Client: The target is the HNH/Endo VII superfamily nuclease toxins domain-containing protein from Photorhabdus.

Target sequence: MSWIDPLGLAGCNAQFNSRKAALRAAKKDAGIPMVQQPSHVELVPLTDRNGRNILGENHLPIKTREYTFTRPNRENIVIQDHSPGHIYGPPGTPGNQGPHFNVRPIGDTRNGSVAGTLEHYSF

Starting minibinder: MRYTAAQIREMIERHGHIFILSDDDDGTKVFDGTTVKIFDRDRSVREVEATVEEIVALLAADADLLFD

A model of the two together, with the target as the first chain:
């Protein structure tokens, strides 16, 4: 008998009814007040684990929007906006996910995780 | 959520900008009081001029933007 996990634990995703709902959930889980604005908004190239740019179908670098938030007495976080999703693998695999947000520590935006947050906030 | 022009001006004075995100992803918008920088889903950046009153109207039409 398998355990049922209603929260979709670490490494799992949650599906939201809207892009704004997904972002609000990511902020809540990261401990960011809803009224807190990003300290920085930036377009950032998506890179693989070796730091190489991931190219789209047009052979140009795929970019993400990154929203940096400060946290009192904790490392700043980055919410990565993958609204188009990313397509560099079969559908439903880690390299090919639908629209979502990721939450990363600023010190490791590629592979880091933030305590209390999900892997993907999908919408 | 509805915002007055005075509230928007106060936020801009305090933070330097406001961050506007909508469900349709017609671009993530950062407004500094005169210029909207639009981070497009096509992964480009555009700039357009806007007034605070226009931003208030935008936020009223999309009441779920991020400025609770």
């Amino acid at each position: 008998m398998s355990w049922i996990d209603p929260l979709g634990l670490a490494g799992c995703n949650a599906q939201f009814n809207s892009r704004k709902a997904a972002l609000r959930a990511a902020k809540k889980d990261a401990g960011i007040p809803m009224v807190q604005q990003p300290s920085h908004v930036e377009l950032v190239p998506l890179t693989d684990r070796n730091g190489r740019n991931i190219l789209g179908e047009n052979h140009l670098p795929i970019k993400t929007r990154e929203y940096t938030f400060t946290r009192p007495n904790r490392e700043n976080i980055v919410i990565q906006d993958h609204s188009p999703g990313h397509i560099y693998g079969p559908p439903g695999t880690p390299g090919n996910q639908g629209p979502h947000f990721n939450v990363r520590p600023i010190g490791d935006t590629r592979n880091g995780s933030v305590a209390g947050t999900l892997e993907h906030y999908s919408f | 959520m509805r915002y007055t022009a005075a509230q928007i001006r106060e936020m801009i004075e305090r933070h330097g900008h406001i961050f506007i995100l909508s469900d349709d992803d017609d671009g993530t918008k950062v407004f500094d009081g005169t210029t909207v920088k639009i981070f497009d889903r096509d992964r480009s950046v555009r700039e357009v001029e806007a007034t605070v009153e226009e931003i208030v109207a935008l936020l009223a039409a999309d009441a779920d933007l991020l400025f609770d």

Consultant: Every structure and binding outcome discussed here is a computational prediction, not a measurement.

Client: What does the first step, I18→F/L65→T, do to the binder?

Consultant: It gives a predicted loss, so the starting design stays the reference, our best so far. Binder I18 rests against target Q37, whereas the bulkier phenylalanine lies along target P38 to V41. The binder shifts, and its F19 loses a backbone hydrogen bond to target Q37. Binder T65 makes no lasting contact.

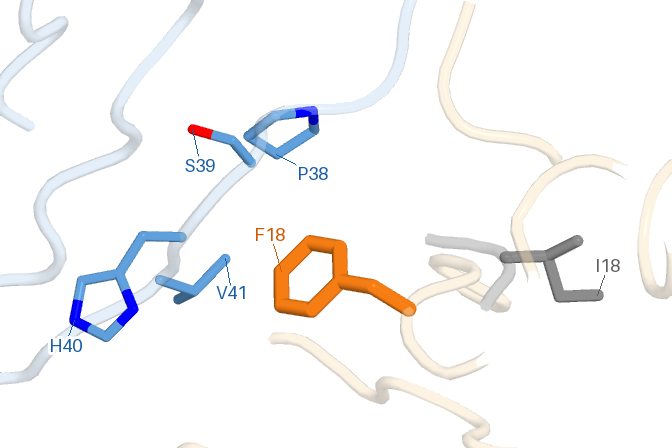
I18→F beside target P38 to V41, with the old side chain overlaid in gray, the new one in orange and target residues in blue. The close-ups each come from a single predicted structure, whose polar contacts are dashed; the text goes by what most predictions agree on, which may be fewer bonds.

Client: What about H17→R/L66→T?

Consultant: The predicted loss is large. In the reference, binder H17 hydrogen-bonds to the backbone of target P38, and binder L66 makes a nonpolar contact with target L23. The variant cannot be placed reliably, so neither loop mutation can be singled out.

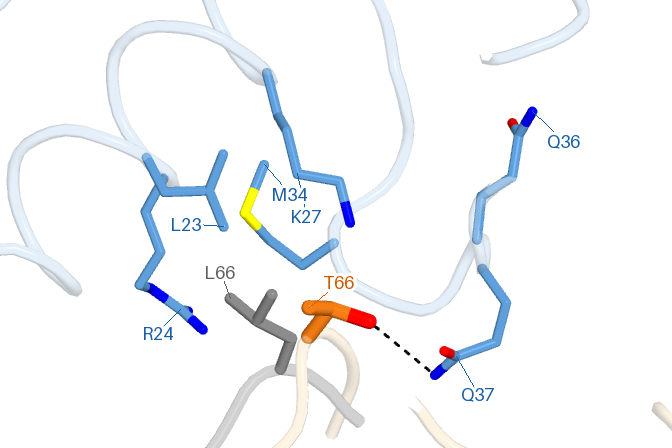
L66→T with target L23, R24, K27 and Q37.

Client: And L65→T alone?

Consultant: The prediction is essentially unchanged, and the reference stays. The leucine only grazes target K20 and R24. Threonine adds a backbone hydrogen bond to that arginine, perhaps offset by salt bridges lost from binder D23 and D25. This points to I18→F as the likelier problem in the first step.

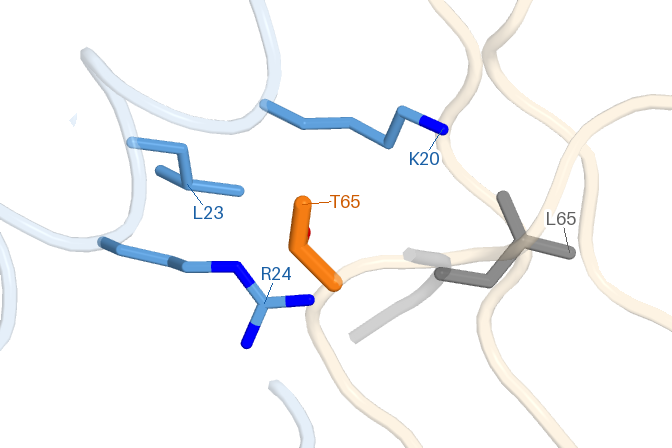
L65→T near target K20, L23 and R24.

Client: How does H15→Q/R41→P/L65→T fare?

Consultant: It brings a predicted gain, and all three mutations enter the reference. Glancing contacts become closer packing: binder Q15, in the helix, against target Q37, binder P41 against target R65, and binder T65 against target K20. Proline may help by stiffening its loop and removing a positive charge near an arginine, but its share is not isolated.

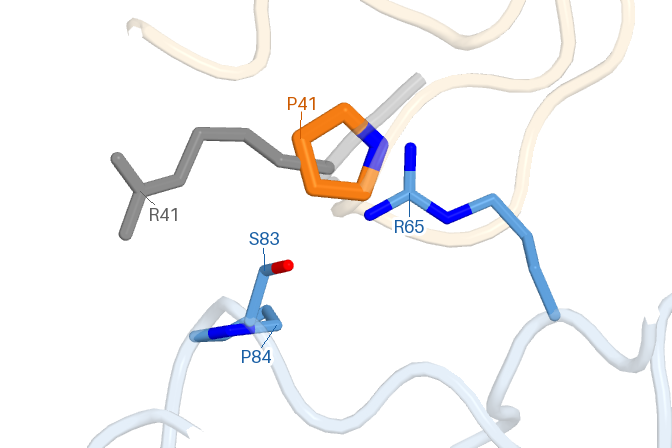
R41→P beside target R65, S83 and P84.

Client: What happens with D23→A?

Consultant: A large loss is predicted. Binder D23 forms a salt bridge with target K20 and hydrogen-bonds to the backbone of target R19 and K20. Aspartate suits the exposed amides at the start of a helix. Alanine offers neither interaction, which may be why no dependable binding arrangement emerges.

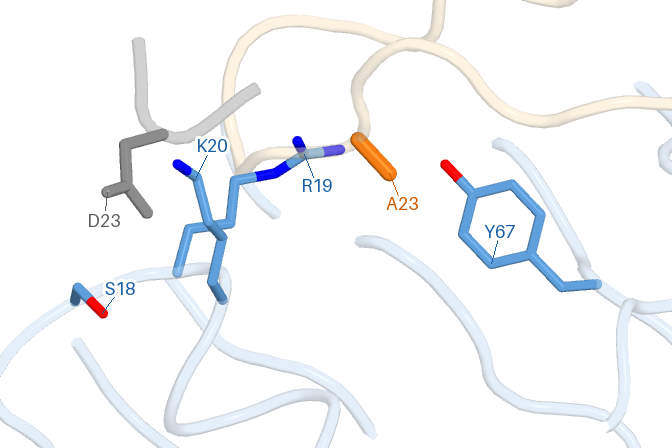
D23→A overlaid on the reference pose, with target S18, R19 and K20.

Client: How about F19→Y/L21→Y/D68→T?

Consultant: Together they cause a large predicted loss. Binder F19 lies along target Q37, P38, H40 and V41, binder L21 against target R19, K20 and L23, and binder D68 makes a backbone hydrogen bond to target R24. The larger, more polar tyrosines may fit poorly, but there is no trustworthy complex to check.

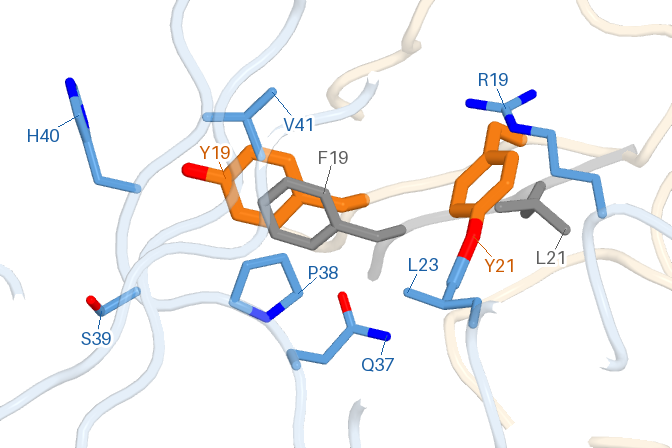
F19→Y/L21→Y among target R19, L23 and Q37 to V41.

Client: What comes of L21→H/D25→Q/L66→V?

Consultant: This step shows a large predicted loss, with the binder's placement uncertain. Histidine puts a polar ring where binder L21 meets the target helix, and glutamine removes the charge pairing binder D25 with target R19 and R65. Either could matter, while binder L66 only brushes target Q37.

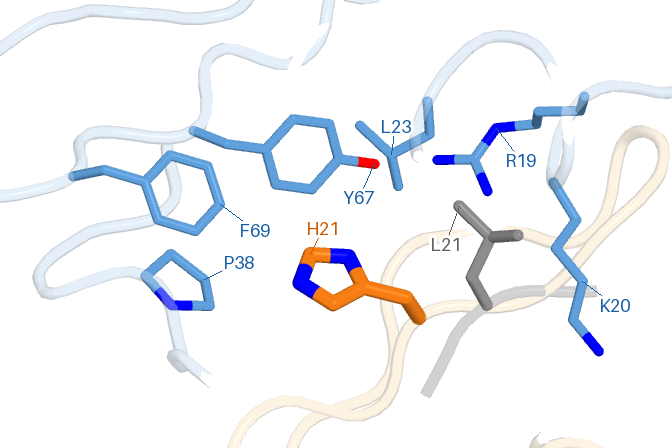
L21→H with target R19, K20, L23 and Y67.

Client: And M1→Q/V36→I/S44→R?

Consultant: The result is a large predicted loss that local contacts do not explain. Binder S44 skims target L43, and none of the new residues holds a contact. Yet the binder moves, and its F19 loses its hold on target Q37, P38 and V41.

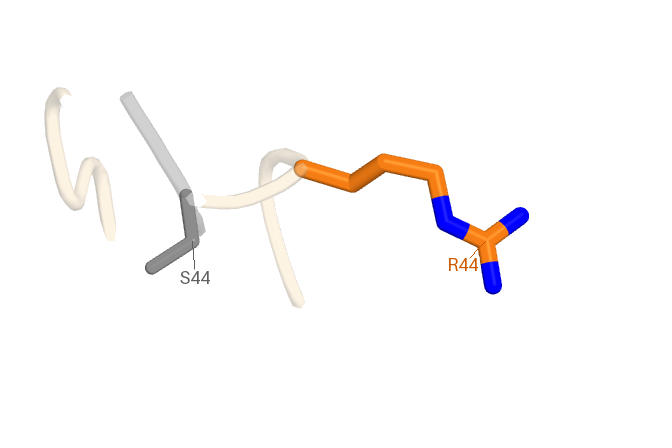
S44→R, with no target residue close enough to draw.

Client: What does P41→E do?

Consultant: It produces a large predicted loss and no reliable pose. Binder P41 sits against target R65, so glutamate might seem a natural partner. The loop shape that proline imposes may count for more than an opposite charge.

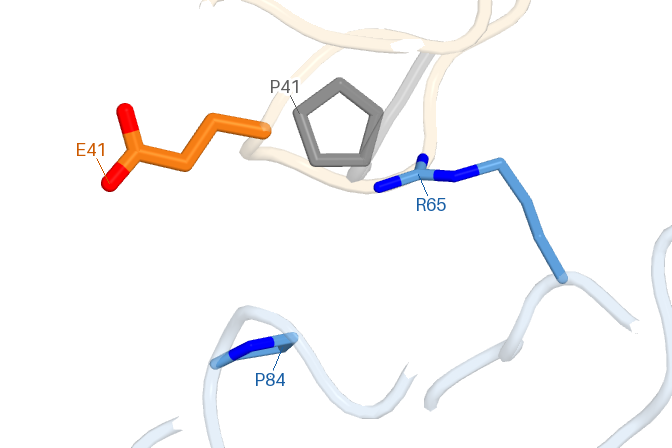
P41→E beside target R65 and P84.

Client: How does H17→R/G27→L compare?

Consultant: This pair earns a predicted gain and joins the reference. Both positions previously made only faint contact. Now binder R17 hydrogen-bonds to the backbone of target S39, and binder L27 makes a backbone hydrogen bond to target R19. That target arginine also trades its salt bridge with binder D25 for bridges with binder D23 and D26. Either mutation could be responsible.

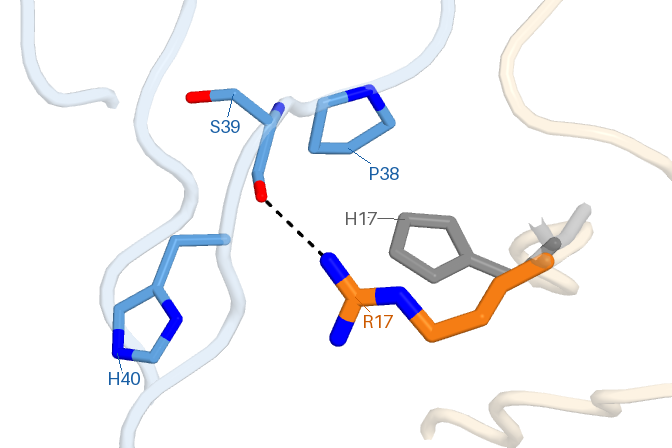
H17→R near target P38, S39 and H40.

Client: What about L66→T on this reference?

Consultant: A gain is predicted, and the mutation is carried forward. Binder L66 made a backbone hydrogen bond to target K20, while the smaller threonine nestles against target V35. Binder M11 and Q15 gain contacts along target V35 to Q37, plausibly outweighing those lost by binder R17 and F19. H17→R/L66→T was a large predicted loss on the starting design, so the surrounding sequence appears to matter.

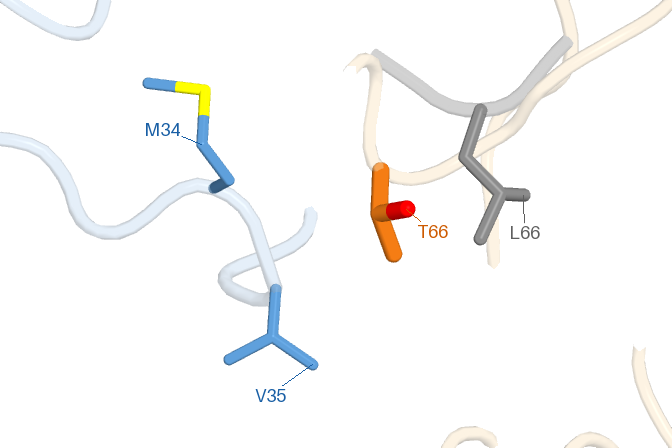
L66→T by target M34 and V35, with the old binder overlaid on the new pose.

Client: And I18→H?

Consultant: That brings a large predicted loss, without a credible docked structure. Binder I18, on the first strand, leans on target Q37. Isoleucine's branched shape favors strands, and it may support this one better than either histidine or the earlier phenylalanine.

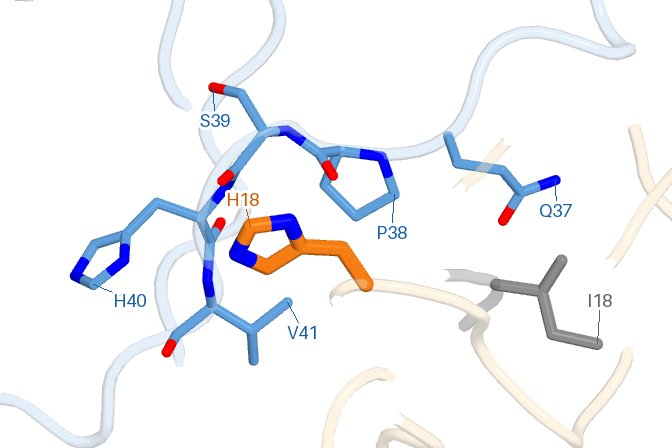
I18→H overlaid on the reference pose, beside target Q37 to V41.

Client: What follows from R17→T/D23→E/F67→S?

Consultant: A large predicted loss follows, and the pose shifts. Binder position 17 lets go of target P38 and S39, and serine abandons the packing of binder F67 on target K20, L23 and R24. Binder E23 pairs with target R24 instead of K20 and lacks the hydrogen bond to target S18. Glutamate may be too long for that site, though the other mutations cloud the comparison.

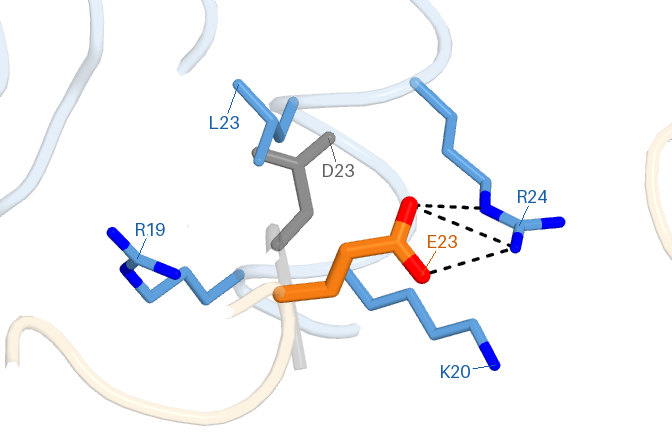
D23→E with target R19, K20, L23 and R24, the old binder overlaid on the new pose.

Client: How does L27→F/F39→N/P41→Y turn out?

Consultant: The predicted loss is large. Binder Y41 spreads across target L43, K63 to R65 and P84, but binder N39 keeps none of the phenylalanine's contacts with target V41, E42 and R65. Binder position 27 also loses its bond to target R19, and the pose changes. Broad packing by one residue apparently cannot compensate.

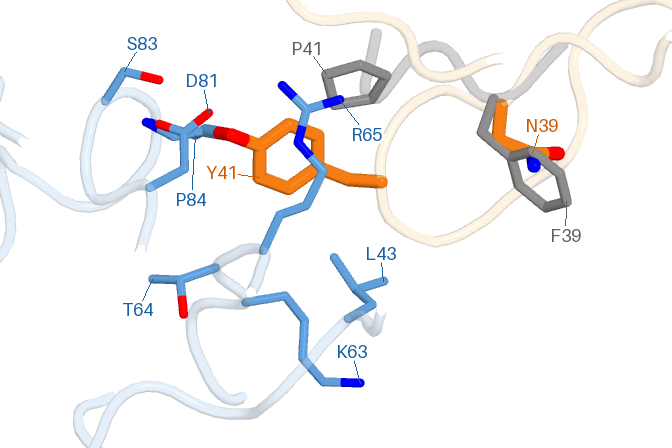
F39→N/P41→Y near target L43, K63, R65 and P84, the old binder overlaid on the new pose.

Client: What about I18→S/T28→W?

Consultant: It gives a large predicted loss and no convincing placement. Binder T28, on the second strand, hydrogen-bonds to target R19, R65 and Y67, a polar site where tryptophan probably cannot replace a small hydroxyl group. Serine also shrinks the side chain that meets target Q37, so the blame may be shared.

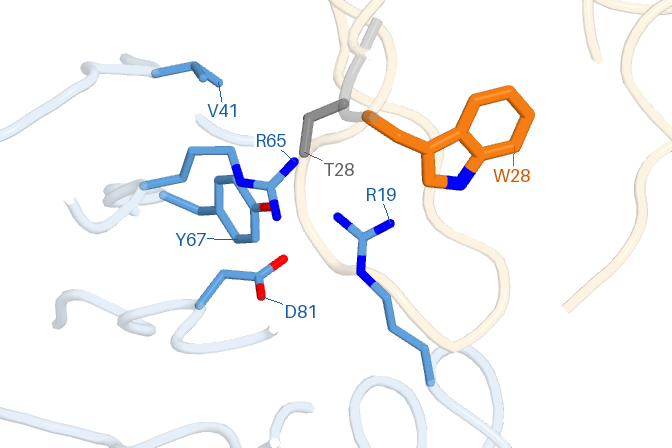
T28→W overlaid on the reference pose, among target R19, R65 and Y67.

Client: And P41→N?

Consultant: Here too a large loss is predicted, with the pose unresolved. Binder P41 rests on target R65 and P84. Since neutral asparagine fares poorly just as glutamate does, the missing ring is a likelier cause than charge.

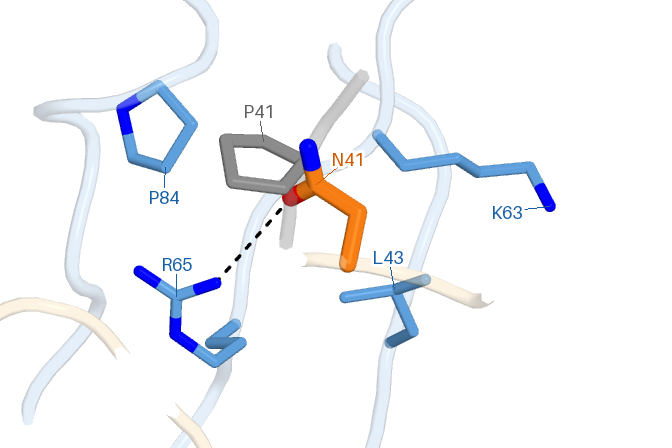
P41→N with target L43, K63, R65 and P84.

Client: What is the effect of D40→S?

Consultant: It leads to a large predicted loss, although binder D40 hardly reaches target L43 and serine makes no stable contact. Elsewhere, binder M11, F19 and D26 lose interactions with target Q37, F69 and R65, respectively. The aspartate may shape its loop, but its direct contacts do not explain the result.

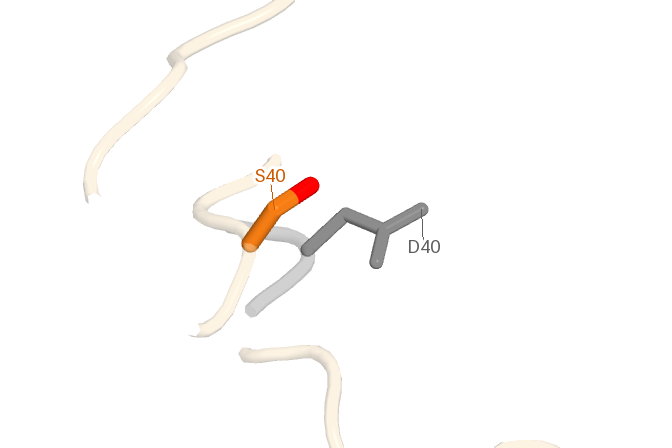
D40→S with the old binder overlaid on the new pose and no target residue close enough to draw.

Client: How about F19→V?

Consultant: Valine causes a large predicted loss and leaves the complex uncertain. Binder F19 fills a hydrophobic patch formed by target L23, P38, Y67 and F69, while its backbone bonds to target Q37. Valine is nonpolar too, but probably too short to span that patch.

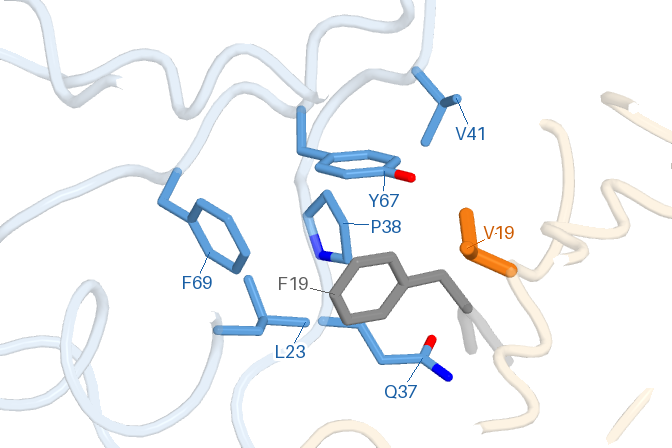
F19→V among target L23, P38, Y67 and F69.

Client: And L27→A/D42→E?

Consultant: The pair shows a large predicted loss. Binder position 27 loses its backbone hydrogen bond to target R19, while binder D25 and D26 acquire such bonds, suggesting a rearranged loop. Binder position 42 has no steady contact either way. These changes do little to explain the size of the loss.

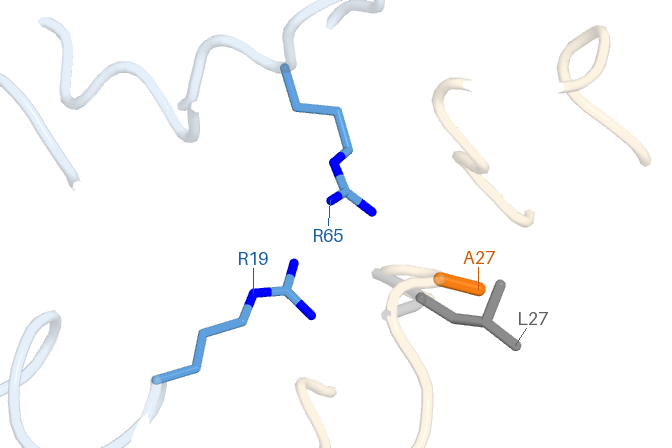
L27→A beside target R19 and R65.

Client: Which design is best overall?

Consultant: It is the reference carrying H15→Q/H17→R/G27→L/R41→P/L65→T/L66→T, a large predicted gain over the start, with a confidently modelled interface.

Final sequence: MRYTAAQIREMIERQGRIFILSDDDDLTKVFDGTTVKIFDPDRSVREVEATVEEIVALLAADADTTFD

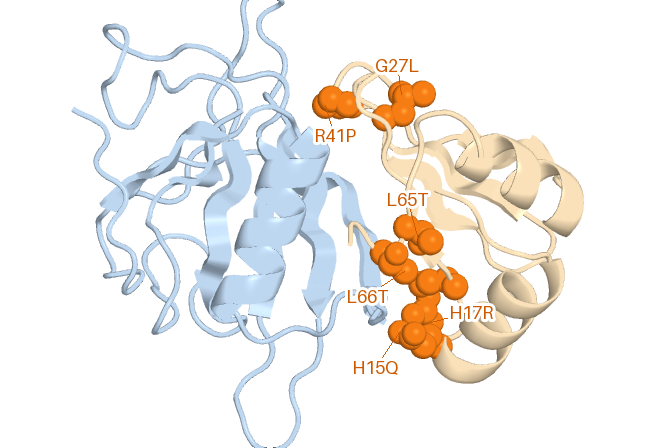
The final complex, with the target in pale blue, the binder in pale orange and side chains that differ from the start as orange spheres.

Client: What does this target want from a binder?

Consultant: The predictions favor a binder strand with branched I18 against target Q37 and aromatic F19 over target L23, P38, Y67 and F69. They also favor a short acid, binder D23, at target S18 to K20, and a proline, binder P41, against target R65 and P84. Single mutations support each of these, along with binder D40 and, in the later sequence, a small threonine at binder position 66 beside target V35.

The case for other positions rests on contacts and combined mutations. Binder L21 and F67 supply nonpolar packing on the target helix around L23, and binder F39 covers target V41. The target's R19, R65 and Y67 take polar partners from binder D26, the L27 backbone and the small T28. Binder Q15 and R17 offer hydrogen bonds to the target backbone between V35 and P38.

The predictions argue against shrinking the aromatic anchors, putting polar or bulky rings at binder position 18, removing the acid at 23 or replacing the proline at 41. They also favor caution with binder residues that scarcely meet the target, since mutating those can disturb contacts across the interface.